# A nanobody against the acidic face of CutA

Carboxylates are hard to bury: a binder that strips away their water must offer hydrogen bonds or positive charge in return. This site on CutA, a divalent-cation tolerance protein from Actinomycetes, posed that problem repeatedly, with glutamates scattered among aromatic rings and prolines.

Target: MCDDVQPTAAEFVTVQTTVEDEPQAERLAAALLDAGLGACVQVSAVRSFYRWKGEVHDDPEQLLTVKTTAAAVPGIKELLTRDHPYEEPELIVQPILDGSPGYLGWVRENTIAPA

Starting nanobody: QVQLVESGGGPVEAGGSLRLSCAASGRISSSINLAWFRQAPGKEREFLSVLRWSKNVTSIADSVKGRFTMSRDPAKITVYLQMNGLKPEDTAVYYCAAVEDPFRRSRYKPSDFDDWGQGTQVTVSS

All structures and binding outcomes here were computed, and none came from an assay. Numbering is sequential along each chain, not by an antibody scheme. A script made substitutions in the binder, always starting from the best design so far, called the template.

## Around the target's Trp52 and Glu87

Trial 1 made V99T in CDR3, where valine rested against the target's Trp52. Once V99T was introduced, the nanobody became a weaker predicted binder. No reliable pose emerged. A hydroxyl may have suited the ring poorly in this particular template.

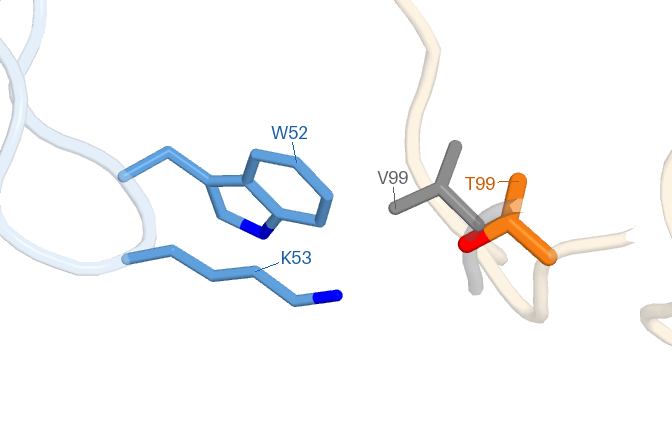
V99T beside the target's Trp52 and Lys53, with the old side chain gray, the new one orange and target residues blue. Throughout, dashed lines are the polar contacts of just the one model drawn; the text goes by what most predictions agree on, which may be fewer bonds.

Trial 2, S30G, removed a CDR1 hydroxyl that hydrogen-bonded to the target's Glu87. Predicted binding was roughly preserved, and the template stayed. Glycine only grazed Glu87, suggesting that the bond was dispensable, perhaps because the binder's Ser31 supplied another.

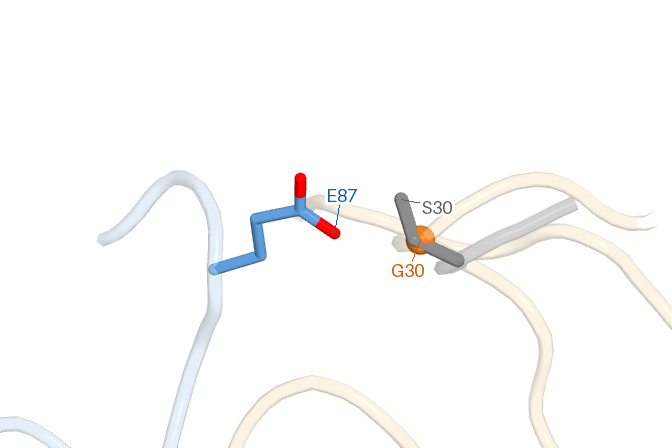
S30G beside the target's Glu87.

Trial 3 combined E100S+P102F in CDR3. Glu100 hardly reached the target's Trp52, while Pro102 lay against its Glu87 and Glu88, making backbone hydrogen bonds. The variant was predicted to bind better and became the template. Ser100 made no lasting contact. Phe102 still covered both glutamates, but its backbone now bonded to the target's Trp52, and the binder's Arg52 paired with the target's Glu20. Shedding negative charge or replacing the rigid proline could each have helped.

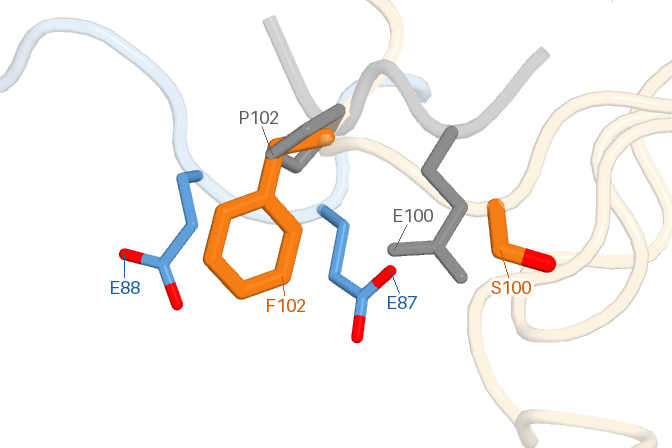
E100S+P102F with the target's Glu87 and Glu88.

## The strands and neighboring loops

Trial 4 made D101N+S106R+R107T. Asp101 touched the target's Trp52 and formed a salt bridge with its Lys53; Ser106 met the target's Glu20, Asp59 and Pro60; Arg107 leaned on that same proline. With these substitutions, the nanobody became a weaker binder in the model and was set aside. Asn101 lost the bridge, Arg106 lay against Glu20 and Pro60 without pairing charges, and Thr107 hydrogen-bonded to Asp59. Lost polar contacts may have mattered, but no single substitution could be blamed.

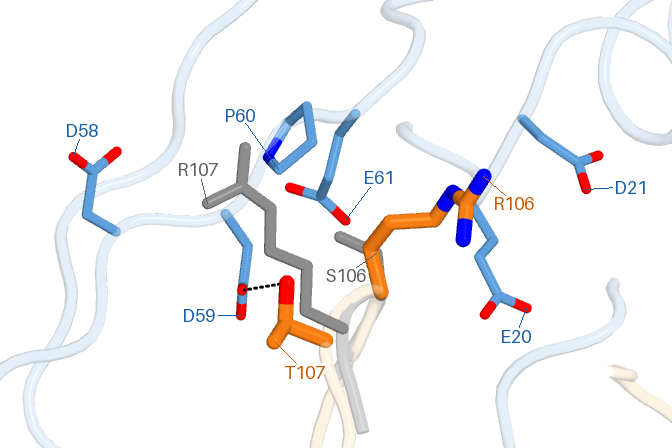
S106R+R107T near the target's Glu20, Asp59, Pro60 and Glu61.

Trial 5 paired S31K+R104K. Ser31 hydrogen-bonded to the target's Glu87, and Arg104 to its Tyr50 and the backbone of Glu88. Computed binding was essentially preserved, so neither was adopted. Lys31 formed a salt bridge to Glu88 and Lys104 to Glu61, while the binder's Arg52 and Asp101 lost their bridges. Gains and losses may have canceled.

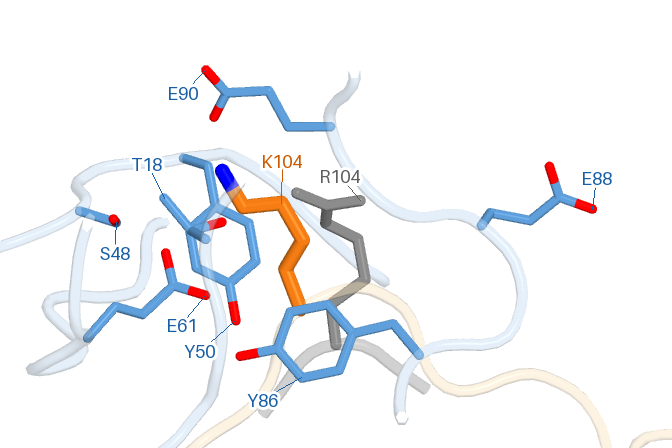
R104K among the target's Tyr50, Glu61, Tyr86 and Glu88.

Trial 6 made V57M+S59N+F103G. In CDR2, Val57 sat on the target's Pro85 and Ser59 hydrogen-bonded to its Glu20; in CDR3, Phe103 lay against its Trp52. The variant was dropped, with far worse predicted binding. It had no dependable pose to inspect. Removing an aromatic ring and enlarging the valine were both plausible causes.

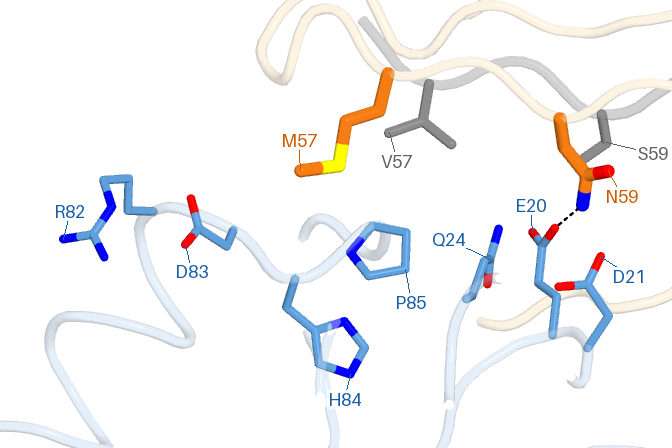
V57M+S59N near the target's Glu20 and Pro85.

Trial 7 brought together S31K+V99T+Y108R. Ser31 bonded to the target's Glu87, Val99 brushed its Trp52 and Lys53, and Tyr108 touched and hydrogen-bonded to its Glu20. Once these were introduced, the nanobody became a tighter predicted binder and the new template. Lys31 paired with Glu88, Thr99 hydrogen-bonded to Lys53, and Arg108 formed a salt bridge with Glu20. The binder's Asn33 and Arg52 also engaged Glu87.

Better charge matching was a likely reason, although Y108R was never tested alone. V99T, unfavorable in trial 1, now had a polar partner and different neighbors: a substitution's value can depend on its background.

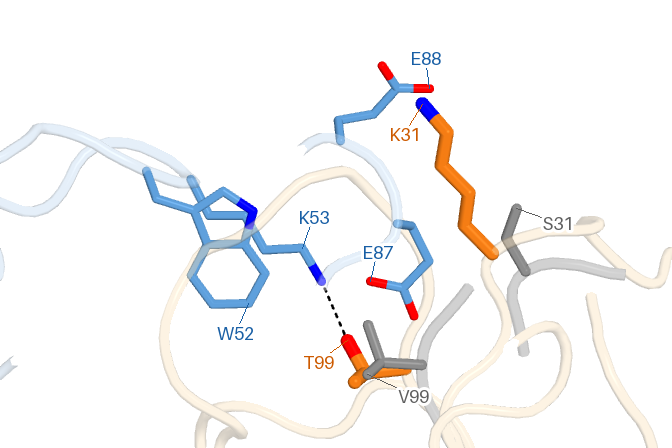
S31K+V99T with the target's Trp52, Lys53, Glu87 and Glu88.

## The loop from the target's Pro85 to Glu88

Trial 8 made R52L in CDR2. The arginine lay along the target's Tyr86 and Glu87, forming a salt bridge with the latter. Predicted binding was severely impaired, and no credible pose remained. Leucine could supply nonpolar surface but presumably left the carboxylate uncompensated.

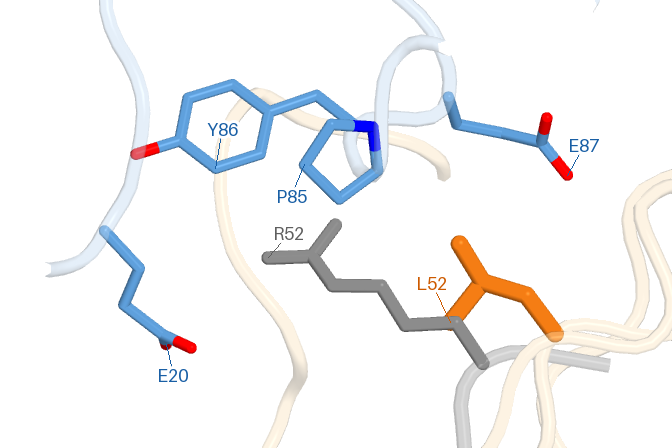
R52L near the target's Pro85, Tyr86 and Glu87.

Trial 9, V57I, added one carbon to the valine resting on the target's Pro85. This variant was discarded, being predicted to bind far worse. The complex could not be placed reliably. Since the methionine-containing variant had also fared badly, this spot may have had little spare room.

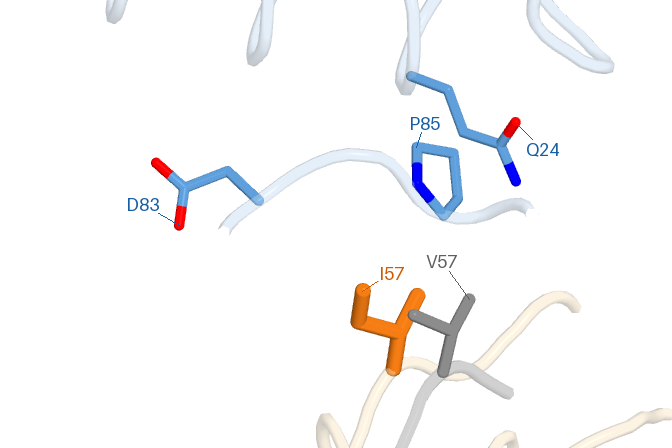
V57I near the target's Gln24, Asp83 and Pro85.

## Along CDR3 and beside the target's Glu20

Trial 10 combined F102R+R105W+D114W. Phe102 touched the target's Glu88 and bonded through its backbone to Trp52. Arg105 and Asp114 formed salt bridges with the target's Glu20 and Lys53, respectively. With all three changed, the nanobody became a much weaker predicted binder and was rejected. No trustworthy pose resulted. Trading charged partners for bulky tryptophans was probably costly, though the effects could not be separated.

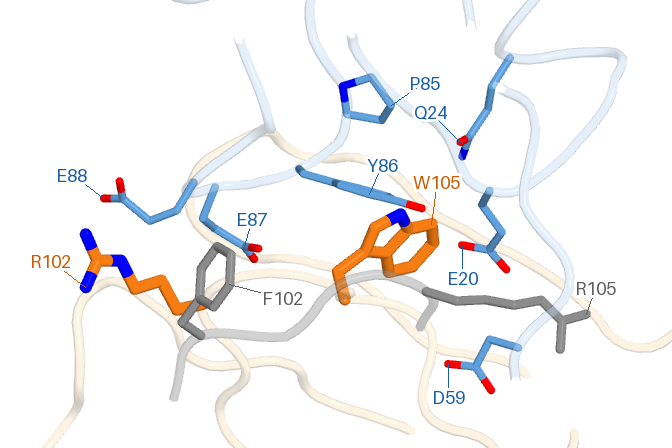
F102R+R105W laid onto the template's pose, near the target's Glu20, Asp59, Glu87 and Glu88.

Trial 11 made D101A. By now the aspartate had lost its salt bridge and only skimmed the target's Trp52. Modelled binding was about preserved, leaving the template unchanged. Ala101 touched the target's Glu87 and made a backbone hydrogen bond to Trp52, while the binder's Phe102 and Phe103 swapped partners. The carboxylate apparently contributed little here.

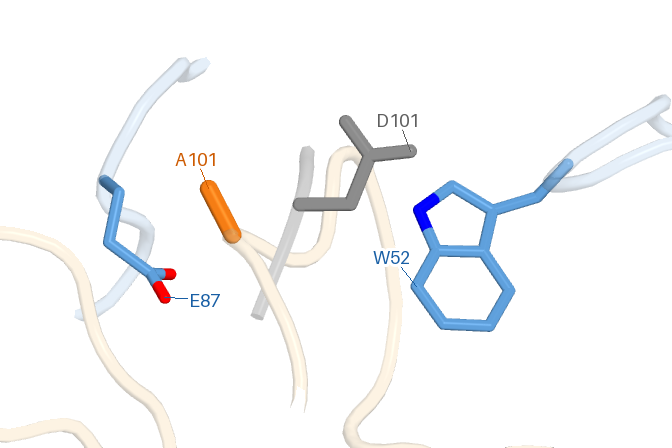
D101A with the target's Trp52 and Glu87.

Trial 12 made S59T, at a serine now only faintly in contact with the target's Glu20. The variant was kept as the template, with better predicted binding. Threonine touched Glu20 just as lightly, so the contacts did not explain the gain.

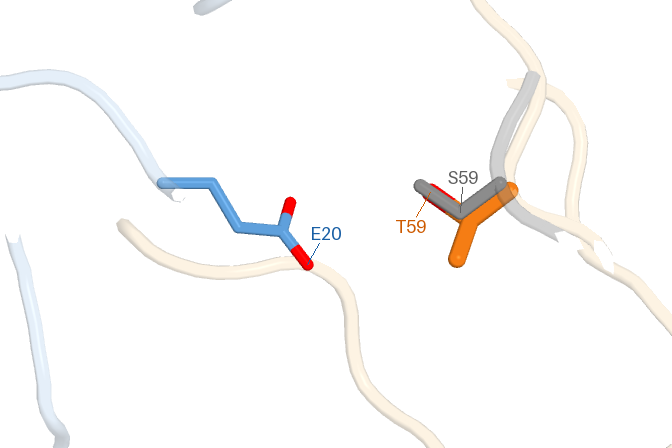
S59T beside the target's Glu20.

## Between the target's Tyr50 and Tyr86

Trial 13 tested R104K alone. Arg104 now lay against the target's Tyr50 and Tyr86, hydrogen-bonded to Thr18, and formed salt bridges with Glu61 and Glu90. Once lysine was introduced, the nanobody became a far weaker predicted binder and was not kept. The pose shifted, taking Lys104 toward the target's Trp52, His57 and Asp59. Lysine's compact ammonium probably could not span the partners of a broad guanidinium. In trial 5, where it was tolerated alongside S31K, that network had not yet formed.

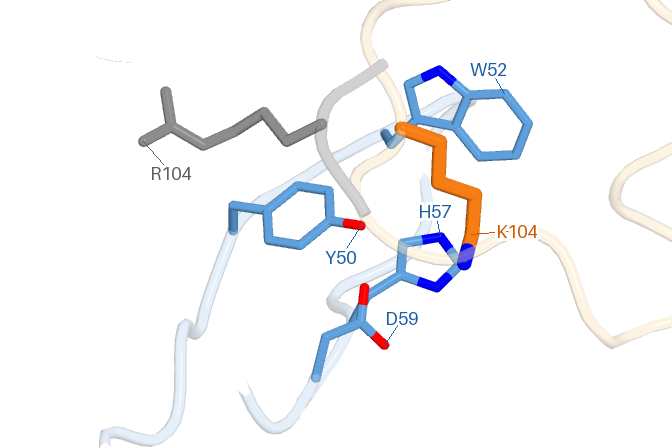
R104K with the target's Tyr50, Trp52, His57 and Asp59, the old binder laid onto the new pose.

Trial 14 made N33D+V57I+R108Y. Asn33 hydrogen-bonded to the target's Glu87, Val57 contacted its Pro85, and Arg108 paired with its Glu20. Predicted binding was greatly impaired, with no convincing pose. V57I alone had been damaging earlier; an acid beside Glu87 and the removal of a salt bridge may have added to the harm.

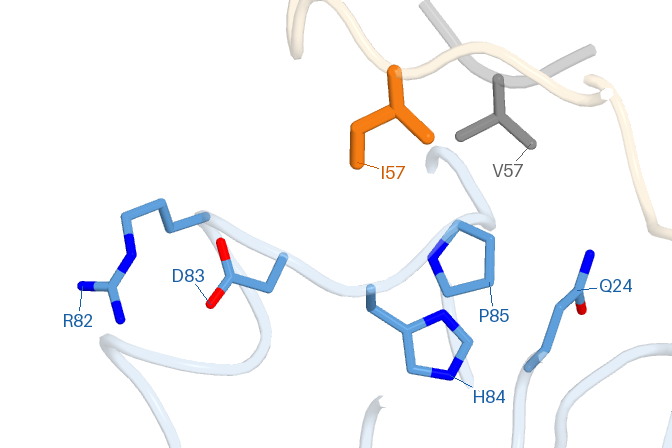
V57I near the target's Gln24, His84 and Pro85.

Trial 15, R104T, replaced the arginine linking the target's tyrosines with Glu61 and Glu90. The variant was dropped, its predicted binding far worse. Threonine touched Tyr50 and hydrogen-bonded to Glu61, but apparently lacked the reach and charge to sustain the rest.

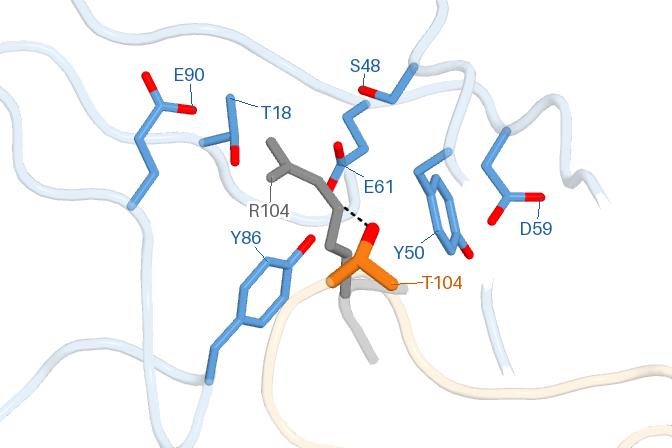
R104T among the target's Thr18, Tyr50, Glu61, Tyr86 and Glu90.

## What this surface asks of a binder

The best design came from trial 12 and carried S31K+S59T+V99T+E100S+P102F+Y108R. It was predicted to bind far better than the start, with moderate confidence in its interface.

Final nanobody: QVQLVESGGGPVEAGGSLRLSCAASGRISSKINLAWFRQAPGKEREFLSVLRWSKNVTTIADSVKGRFTMSRDPAKITVYLQMNGLKPEDTAVYYCAATSDFFRRSRRKPSDFDDWGQGTQVTVSS

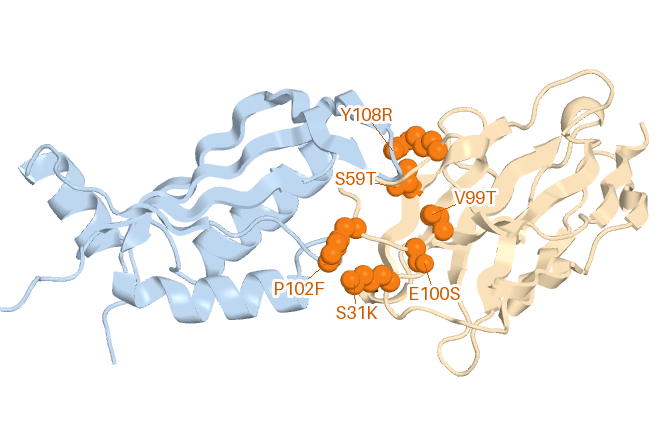
The final complex, with the target pale blue, the binder pale orange and side chains differing from the start as orange spheres.

The predictions favored positive side chains placed against particular carboxylates. Single substitutions supported the binder's Arg52 at the target's Glu87, and Arg104 at its Glu61 and Glu90. They also favored Val57 against the target's Pro85 and, for unclear reasons, threonine at binder position 59.

With less direct evidence, the model favored Lys31 at the target's Glu88, Arg105 and Arg108 at its Glu20, Phe102 and Phe103 along its Glu88 and Trp52, and Thr99 and Asp114 at its Lys53. Binder positions 30 and 101 tolerated smaller residues when tested. The predictions argued against enlarging Val57, neutralizing Arg52, or replacing Arg104 once its network had formed, even with another positive residue.